# Reading a nanobody interface, swap by swap

The target is a putative bacterial 4-hydroxy-4-methyl-2-oxoglutarate aldolase: MFVVNDMPAQIDGRIVTELEQTCVSTLGHLRDHGFALGLQANKRPLKFVGTAVTVRIPHLDSTAVHMAVDMLRPGDVLVVDQSGDRQRSCFGGLVSYTAKARGAVGAVIDGSINDHDETLAYDFPVISRGFSPLTTRIGGIEGAINVPVTIAGAVVHPGDVVFADSDGAAFLTPEEAVGLGALLKSKEDAEIPARDSISAGGSLAEFSGAASHRP

The starting binder is a 122-residue nanobody: QVQLQESGGGLVQPGGSLRLSCAASGFSISNYLMYWVRQAPGEGREWVSVIDPDGDGTYYADSVKGRFTIARDNVKNTLYLLMDSLKSDDTAVYYCAALNMQVGRGENSFHWGQGTQVTVSS

Predicted starting complex, target first:
């Protein structure tokens, strides 16, 4: 009925520190996959990087979400696959309070959330499909913790890097993430001279290479 | 057949320099993140450096910053590692690796070379 696998190894703190200095959309220049699409932040600005703790629930039964939130560690991100249900909320005020108390840095929910005012008051960042007063319940039917899941078009494994900001969330293997934050920051810093040039009347299309495609 | 072939390793004295090359065949590196990874005897792999497809984003491990320079030539389909001020701790097999971040997660995400030995010894 329930599958509860061991907690994954947490990602290296250096990966966290470096990615926190960069934008998820800068990764979007390099990668076409691994983004949770069509989700929204519960607050802005939003930024978190951490270790994925994955949960798959049947759409009516949030029992495994409650089990998993008790297991979270400082720096973890709760990642919930609600099996295609976009309407019911599995993540509310008491769940978000518990997640914060355990030191989780955020959550990514492929489903709805509730108790928006309360969760916002806790300053707990969540990316989800939106808000719904129609909840899931504790049914004790089934669920899985720390298994591969699908989150808004992305495959996420336990222990993956969750890289999130106000634009959305991306998922990376720990191997992919080594040195990636520093590399992304280098790309972002290369734009500084472009901004100065544009302020002086310079061309964006010349800087980007788009101008070479003019007829 | 996708292949990465490293060369340029060898025996060098402390303080010396080497240039490693990695020639790719069967695919173009122009859309790949390119890596140097090293493994010393009895140790795990250490990710030494990475360079993005355009060459404007780079990363270096703290152990090699200021001494090593990663470079790529997309026309020649070749990756380089310029290693200066070599130390005995740099002794390892150096591997070239390629990651296409345009392709989703899977067992074929990384392409690996066979490695080239670098030995820094008096």
């Amino acid at each position: 009925m329930f599958v509860v696998n061991d907690m994954p190894a947490q990602i290296d703190g250096r990966i966290v520190t470096e990615l926190e200095q960069t934008c998820v959309s800068t990764l979007g220049h390099l990668r076409d996959h691994g983004f949770a699409l069509g989700l929204q932040a519960n607050k802005r600005p939003l930024k978190f990087v951490g270790t994925a703790v994955t949960v798959r629930i049947p759409h009516l039964d949030s029992t495994a979400v409650h089990m998993a939130v008790d297991m979270l560690r400082p720096g973890d991100v709760l990642v919930v696959d609600q099996s295609g249900d976009r309407q019911r909320s599995c993540f509310g005020g008491l769940v978000s309070y518990t997640a914060k108390a355990r030191g989780a840095v955020g959550a990514v929910i492929d489903g709805s959330i509730n108790d928006h005012d309360e969760t916002l008051a806790y300053d707990f960042p969540v990316i989800s499909r939106g808000f719904s007063p129609l909840t899931t319940r504790i049914g004790g039917i089934e669920g899985a913790i720390n298994v591969p899941v699908t989150i808004a078009g992305a495959v996420v494994h336990p222990g993956d890097v969750v890289f999130a900001d106000s634009d959305g969330a991306a998922f990376l293997t720990p191997e992919e993430a080594v040195g990636l934050g520093a590399l992304l920051k280098s790309k972002e810093d290369a734009e500084i001279p472009a901004r100065d040039s544009i302020s002086a009347g310079g061309s964006l299309a010349e800087f980007s290479g788009a101008a070479s495609h003019r007829p | 057949q996708v292949q990465l072939q490293e060369s340029g390793g060898g025996l060098v004295q402390p303080g010396g320099s080497l240039r490693l090359s990695c020639a790719a065949s069967g695919f173009s590196i122009s859309n790949y993140l390119m890596y140097w990874v090293r493994q010393a005897p009895g140790e795990g792999r250490e990710w030494v450096s990475v360079i993005d497809p355009d060459g404007d984003g780079t990363y270096y491990a703290d152990s090699v910053k200021g001494r090593f320079t990663i470079a790529r030539d997309n026309v020649k389909n070749t990756l380089y590692l310029l290693m200066d001020s070599l130390k005995s701790d740099d002794t390892a097999v150096y591997y070239c690796a390629a990651l296409n971040m345009q392709v989703g997660r899977g067992e074929n995400s990384f392409h690996w070379g066979q490695g080239t030995q670098v030995t820094v010894s008096s």

The site joins a helical stretch of the target, from E175 to A190, to a helix and loop at L27 to H33 and a patch around V155, H157 and D160. At the start, the binder's CDR2 loop lies against target L183 and K187, while CDR3 reaches target L30, H33 and D160. From the framework, W47 rests on target E175 and V178, and D62 pairs with target R14.

Every structure and binding verdict here comes from prediction, not measurement. Residues are numbered sequentially along each chain, without an antibody scheme. All swaps are in the binder, and each mutant is built from and compared with the template, the best design so far.

## I51→L + D52→W + T58→I + V103→D

Do these swaps do anything to binding at all? Yes, they are predicted to weaken it, so the template stays.

In CDR2, D52 forms a salt bridge with target K187. Tryptophan gives that up to lie against target G179, L180 and L183, while L51 and I58 make no lasting contact. In CDR3, D103 only grazes target H33. The added nonpolar surface may not repay the lost charge pair, though the four swaps cannot be separated.

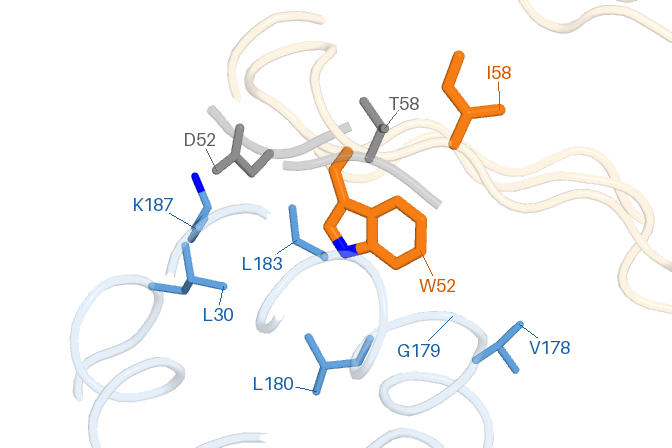
D52→W and T58→I near target G179, L180, L183 and K187, with old side chains gray, new ones orange and target residues blue. Here and below, any dashes link polar atoms that lie close in one sampled model; only those that persist from model to model count as bonds in the text.

## G57→A + V103→G + E107→G + N108→S

Might this mutant be a weaker binder? Not weaker, just about equivalent in the prediction, and it is not carried forward.

A57 in CDR2 brushes the target helix as glycine does, and CDR3 positions 107 and 108 stay out of contact. The G103 backbone gains a hydrogen bond to target H33, and its neighbors gain bonds to target R31 and D32. However, binder D56 loses its salt bridge to target K187, so gains and losses may cancel.

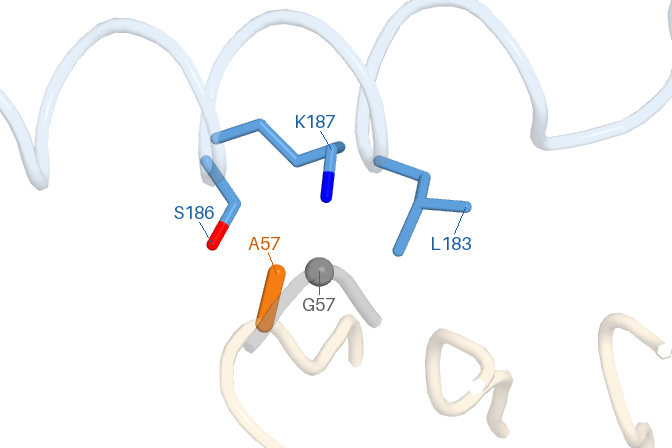
G57→A beside target L183, S186 and K187.

## D56→T + M101→F

What happens to binding if we go with this pair? Predicted binding is roughly unchanged, and the template stays.

M101 in CDR3 sits among target L30, R31 and L180. Phenylalanine keeps those partners and also reaches target L27 and E176, a plausible fit for a ring among leucines. In CDR2, T56 holds target K187 by a hydrogen bond in place of a salt bridge, while binder D54 picks up the charge pairing. The extra contacts bring no clear benefit.

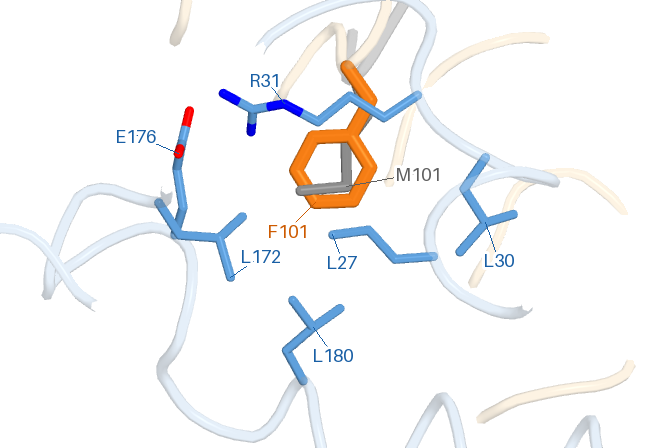
M101→F among target L27, L30, R31, L172, E176 and L180.

## D56→T + M101→F + Q102→R

Does this trio help, hurt or make no difference? It hurts predicted binding and is dropped.

Only Q102→R separates it from the previous mutant, which points to arginine as the cost in this setting. Q102 in CDR3 hydrogen-bonds to target H33 and the backbone of target L30, whereas R102 merely skims H33. Binder T56 also has no steady partner here. The arginine seems to surrender useful bonds without finding replacements.

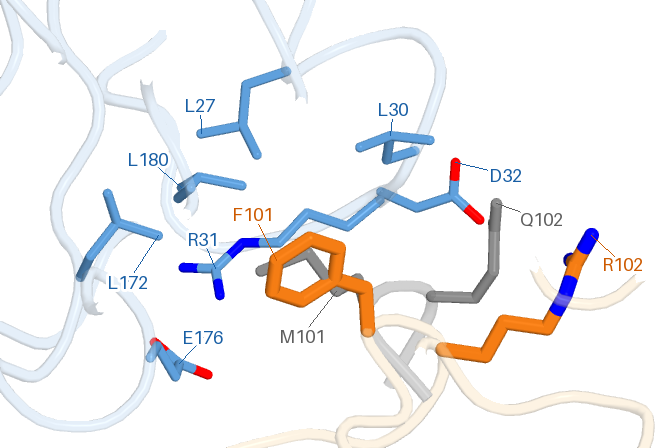
M101→F and Q102→R with target L27, L30, R31, D32 and L180.

## D56→Y + G57→Y + Y59→H

How do these CDR2 swaps change affinity for the target? They are expected to lower it, so the starting design remains the template.

Y56 forfeits the salt bridge to target K187, although Y57 leans on that lysine and target A190. H59 keeps the tyrosine's contact with target A182 but lets go of G179. Aromatic contact may be a poor substitute for a polar partner to the lysine.

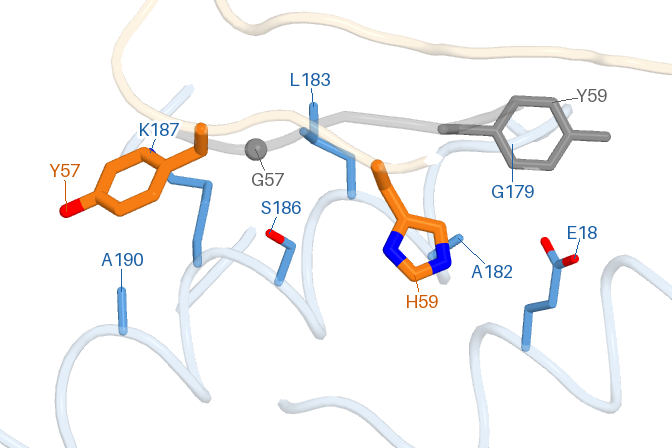
G57→Y and Y59→H along target G179, A182, K187 and A190.

## T58→I + M101→F + G104→Q + N108→R

Does this set affect binding at all? Yes, it strengthens predicted binding, and the mutant becomes the template.

F101 nestles among target L27, L30, L172 and L180, also meeting R31 and E176. Further along CDR3, Q104 rests against target H33, which glycine hardly reaches, while R108 has no steady partner. In CDR2, I58 hydrogen-bonds to target S186 through its backbone, so its side chain may act by positioning the loop. F101 has already appeared without a gain and I58 in a weaker mutant, so the credit belongs to the combination.

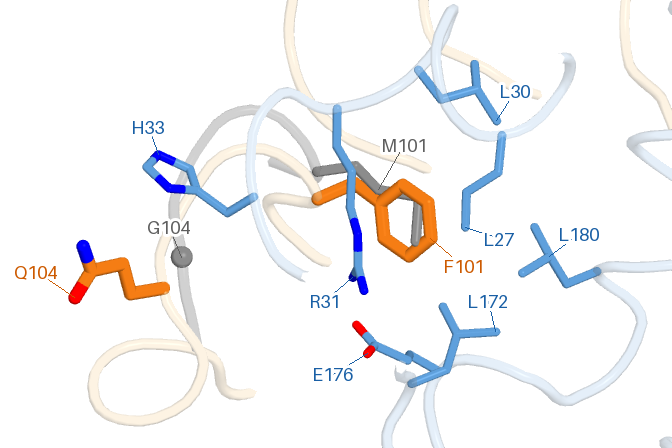
M101→F and G104→Q with target L27, L30, H33, L172 and L180.

## D56→T + Q102→R + S109→E

Could you tell me whether these swaps make a weaker binder? Not weaker; the prediction is stronger, in fact, and all three join the template.

This time R102 finds partners. Where glutamine bonds to the backbone of target L30 and D32, arginine forms a salt bridge with D32, bonds to the backbone of target H29 and lies along L30. T56 trades its predecessor's salt bridge with target K187 for a hydrogen bond, and E109 in CDR3 makes no stable contact. Given the earlier result with Q102→R, its value probably depends on the surrounding loop.

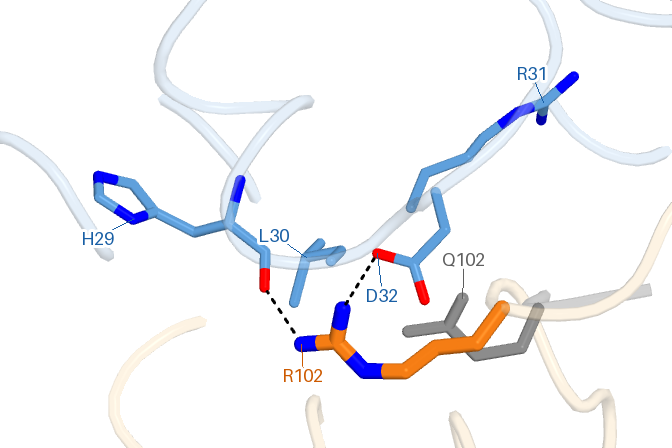
Q102→R beside target H29, L30, R31 and D32.

## G57→S + I58→T + V103→G

What happens if we make these three swaps? Modelled binding gets weaker, and the template is kept.

S57 presses on target L183 and K187, but the CDR2 polar network comes apart. Position 58 loses its backbone bond to target S186, binder T56 loses its bonds to S186 and K187, and binder D54 loses its salt bridge. G103, like valine, only grazes target H33. A shift in CDR2 seems the likelier cause.

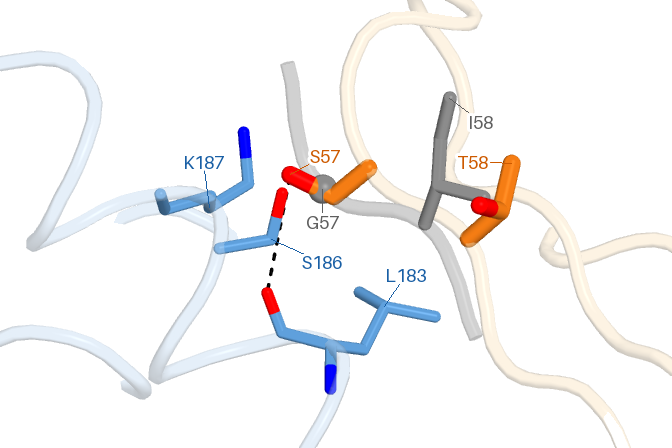
G57→S and I58→T against target L183, S186 and K187.

## V103→L + G106→S

How would you rate this pair: helps, hurts or neutral? It helps predicted binding, and both swaps enter the template.

The contacts of these CDR3 residues do not explain why. L103 touches target H33 as lightly as valine does, and position 106 stays off the target. Elsewhere, binder K65 no longer sits close to the similarly charged target R14, which may relieve some repulsion.

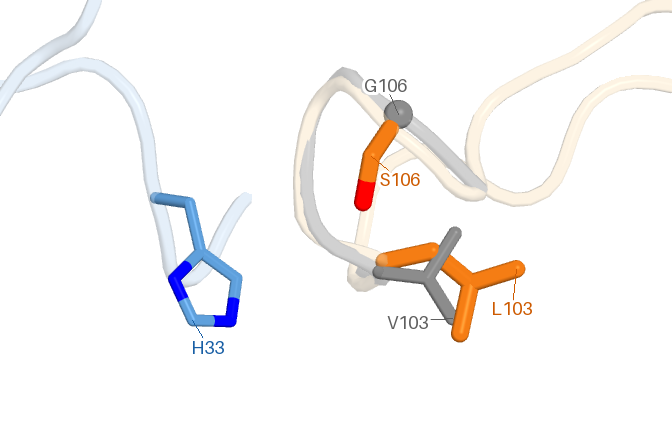
V103→L and G106→S with target H33.

## D52→Y + R105→P + F110→L

How does this combination change affinity? It is predicted to lower it sharply, and it is set aside.

The mutant cannot be placed reliably on the target, so only the old contacts offer clues. D52 pairs with target K187, while in CDR3, R105 pairs with target D160 and F110 rests on target E175. Removing two charged partners could be costly, and proline may also distort the loop.

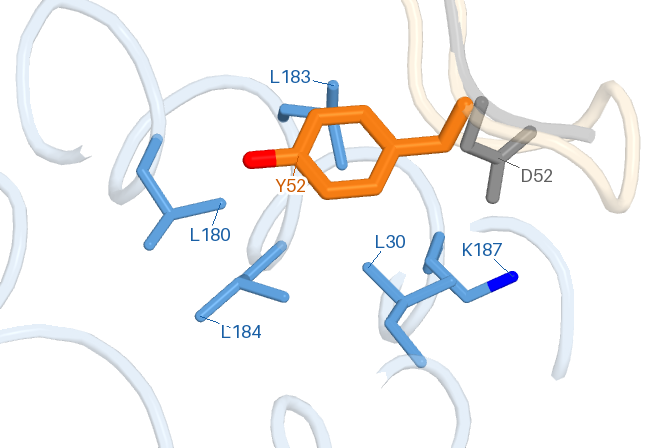
D52→Y near target L30, L183 and K187, with the mutant laid onto the template's pose.

## L33→I + G57→A + I58→R + L99→V

Do these four swaps do anything to binding? Yes, they weaken it in the prediction, and none is kept.

I33 in CDR1 only brushes the target, and V99 in CDR3 loses a faint contact with target E176. A57 settles against target L183 and K187, while R58 lacks the backbone bond to target S186. Binder D54 and T56 again lose their polar links, suggesting that changing 57 and 58 together unsettles CDR2.

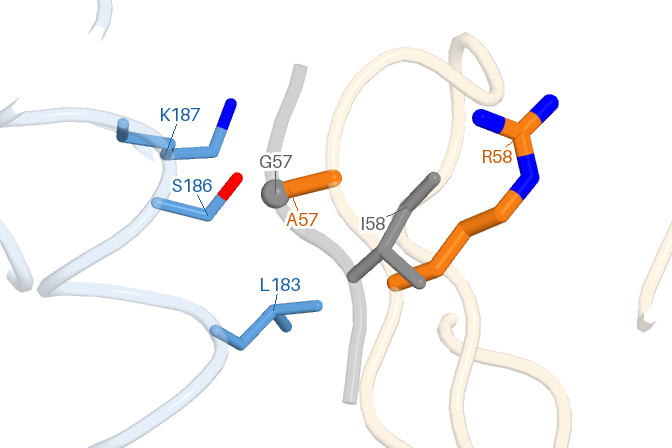
G57→A and I58→R beside target L183, S186 and K187.

## T56→N + Y59→L + R108→S

Would you expect a weaker binder from these swaps? Yes, a much weaker one is predicted, so the template stands.

N56 touches target A190 instead of bonding to S186 and K187. L59 keeps target A182 but exchanges G179 for L183, which binder V50 and D52 now release. In the template, R108 has come to form a salt bridge with target E176, despite lying near positive target R31, and serine loses it. Losses in both loops may add up.

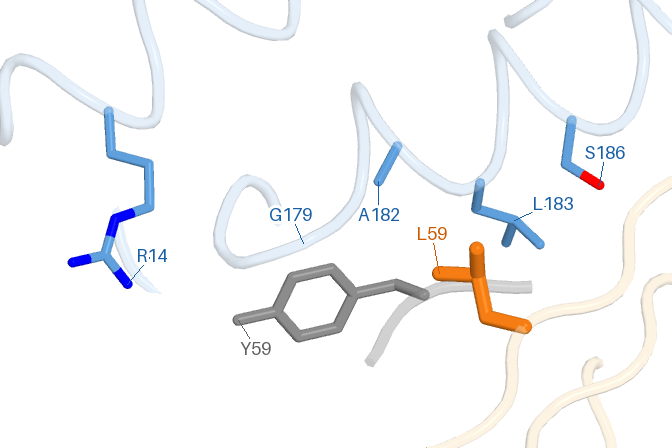
Y59→L near target G179, A182, L183 and S186.

## G57→W + R105→K

What becomes of binding if we go with this pair? It gets far weaker in the prediction, and the pair is discarded.

No trustworthy bound arrangement emerges. Tryptophan may crowd the spot where glycine lies near target L183, S186 and K187. Lysine keeps the positive charge but lacks arginine's flat, branched tip, which may matter beside target V155, H157 and D160. Either swap could be responsible.

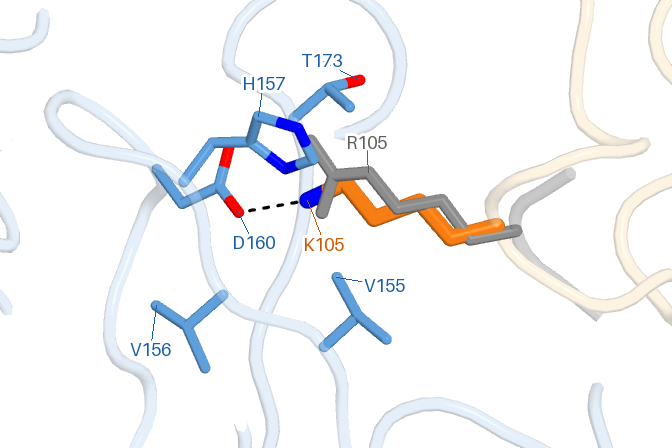
R105→K with target V155, H157, D160 and T173.

## Q104→S + R105→L

Are these CDR3 swaps helpful, harmful or neutral? They hurt predicted binding badly, and the template is unchanged.

S104 still rests against target H33. L105, however, loses the salt bridge to target D160 and the contact with H157, and scarcely reaches V155. That contrast suggests the missing arginine is the main cost, since leucine has nothing to offer a carboxylate.

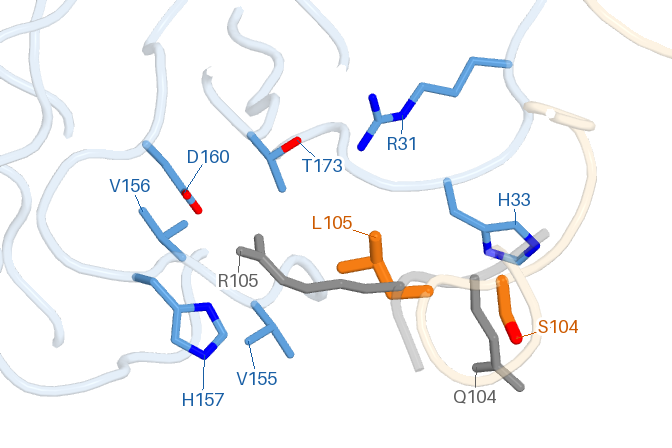
Q104→S and R105→L near target H33, V155, H157 and D160.

## T56→S + G57→T + R105→T

What do these swaps do to affinity? Computed affinity falls steeply, and they are not adopted.

The mutant's placement is too uncertain to read new contacts. T105 is short and uncharged, so it cannot reproduce the salt bridge to target D160. The CDR2 swaps may also disturb the bonds to target S186 and K187.

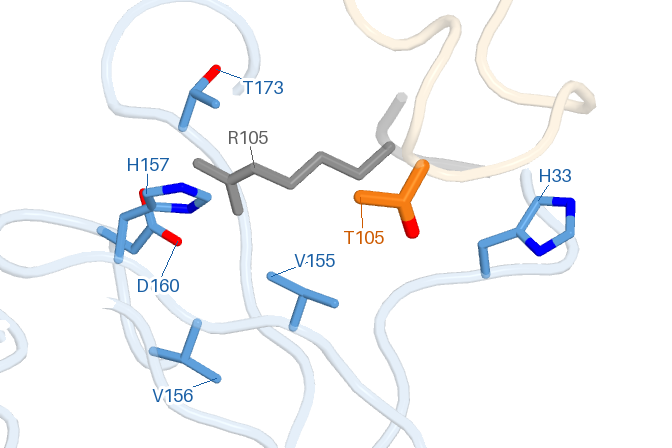
R105→T with target V155, H157, D160 and T173.

## D52→M + I58→W + R108→N

Does this trio alter binding at all? Yes, it greatly weakens predicted binding, so the template is retained.

M52 lies against target L30, L183 and K187 but cannot pair with the lysine's charge. W58 loses the backbone bond to target S186, and binder D54 and T56 lose their polar links too. N108 gives up the salt bridge to target E176. Nonpolar bulk apparently cannot make up for these losses.

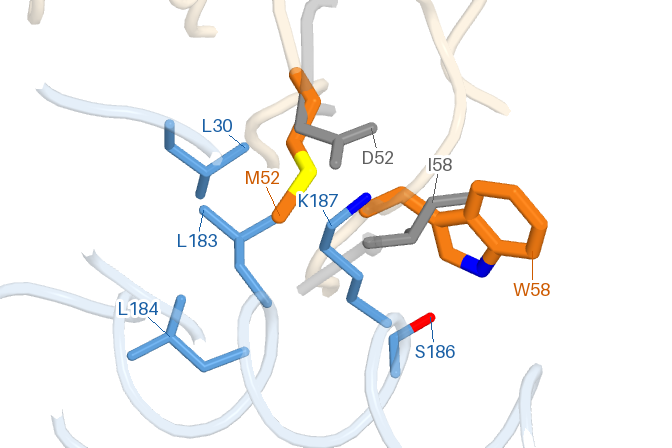
D52→M and I58→W beside target L30, L183, S186 and K187.

## What this target wants from a binder

The best design carries D56→T + T58→I + M101→F + Q102→R + V103→L + G104→Q + G106→S + N108→R + S109→E. It is predicted to bind far better than the start, with a confidently modelled interface.

Its sequence is: QVQLQESGGGLVQPGGSLRLSCAASGFSISNYLMYWVRQAPGEGREWVSVIDPDGTGIYYADSVKGRFTIARDNVKNTLYLLMDSLKSDDTAVYYCAALNFRLQRSEREFHWGQGTQVTVSS

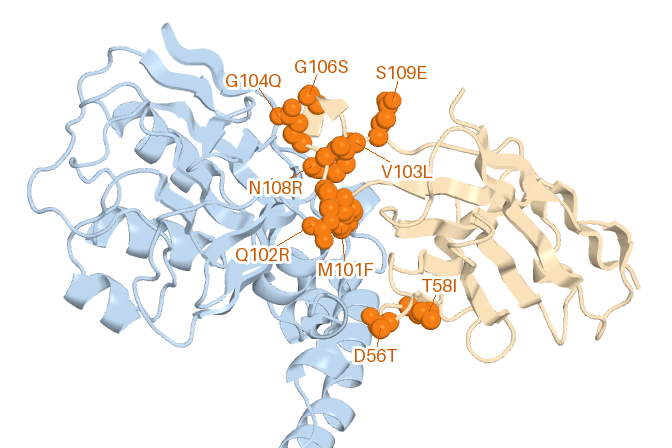
The whole final complex, with the target pale blue, the binder pale orange and side chains that differ from the start as orange spheres.

In CDR2, the predictions favor polar partners for target K187: acidic D52 and D54, and hydrogen-bonding T56. The backbones of binder T56 and I58 hold target S186, with a small glycine between them. Nonpolar and aromatic side chains at binder W47, V50 and Y59 cover the target from E175 to L183, and framework D62 pairs with target R14.

In CDR3, they favor a large hydrophobic residue, F101, among the target's leucines, and arginines at 102, 105 and 108 facing target D32, D160 and E176, respectively. R102 appears to need a suitable loop around it. Binder Q104 and F110 add contact with target H33 and E175.

The predictions argue against replacing binder R105, trading D52 for a bulky uncharged residue, crowding position 57 or disturbing I58. Each warning comes from mutants with several swaps, so it remains an inference. Overall, the favored designs add hydrophobic contact while keeping the target's charged and polar groups partnered.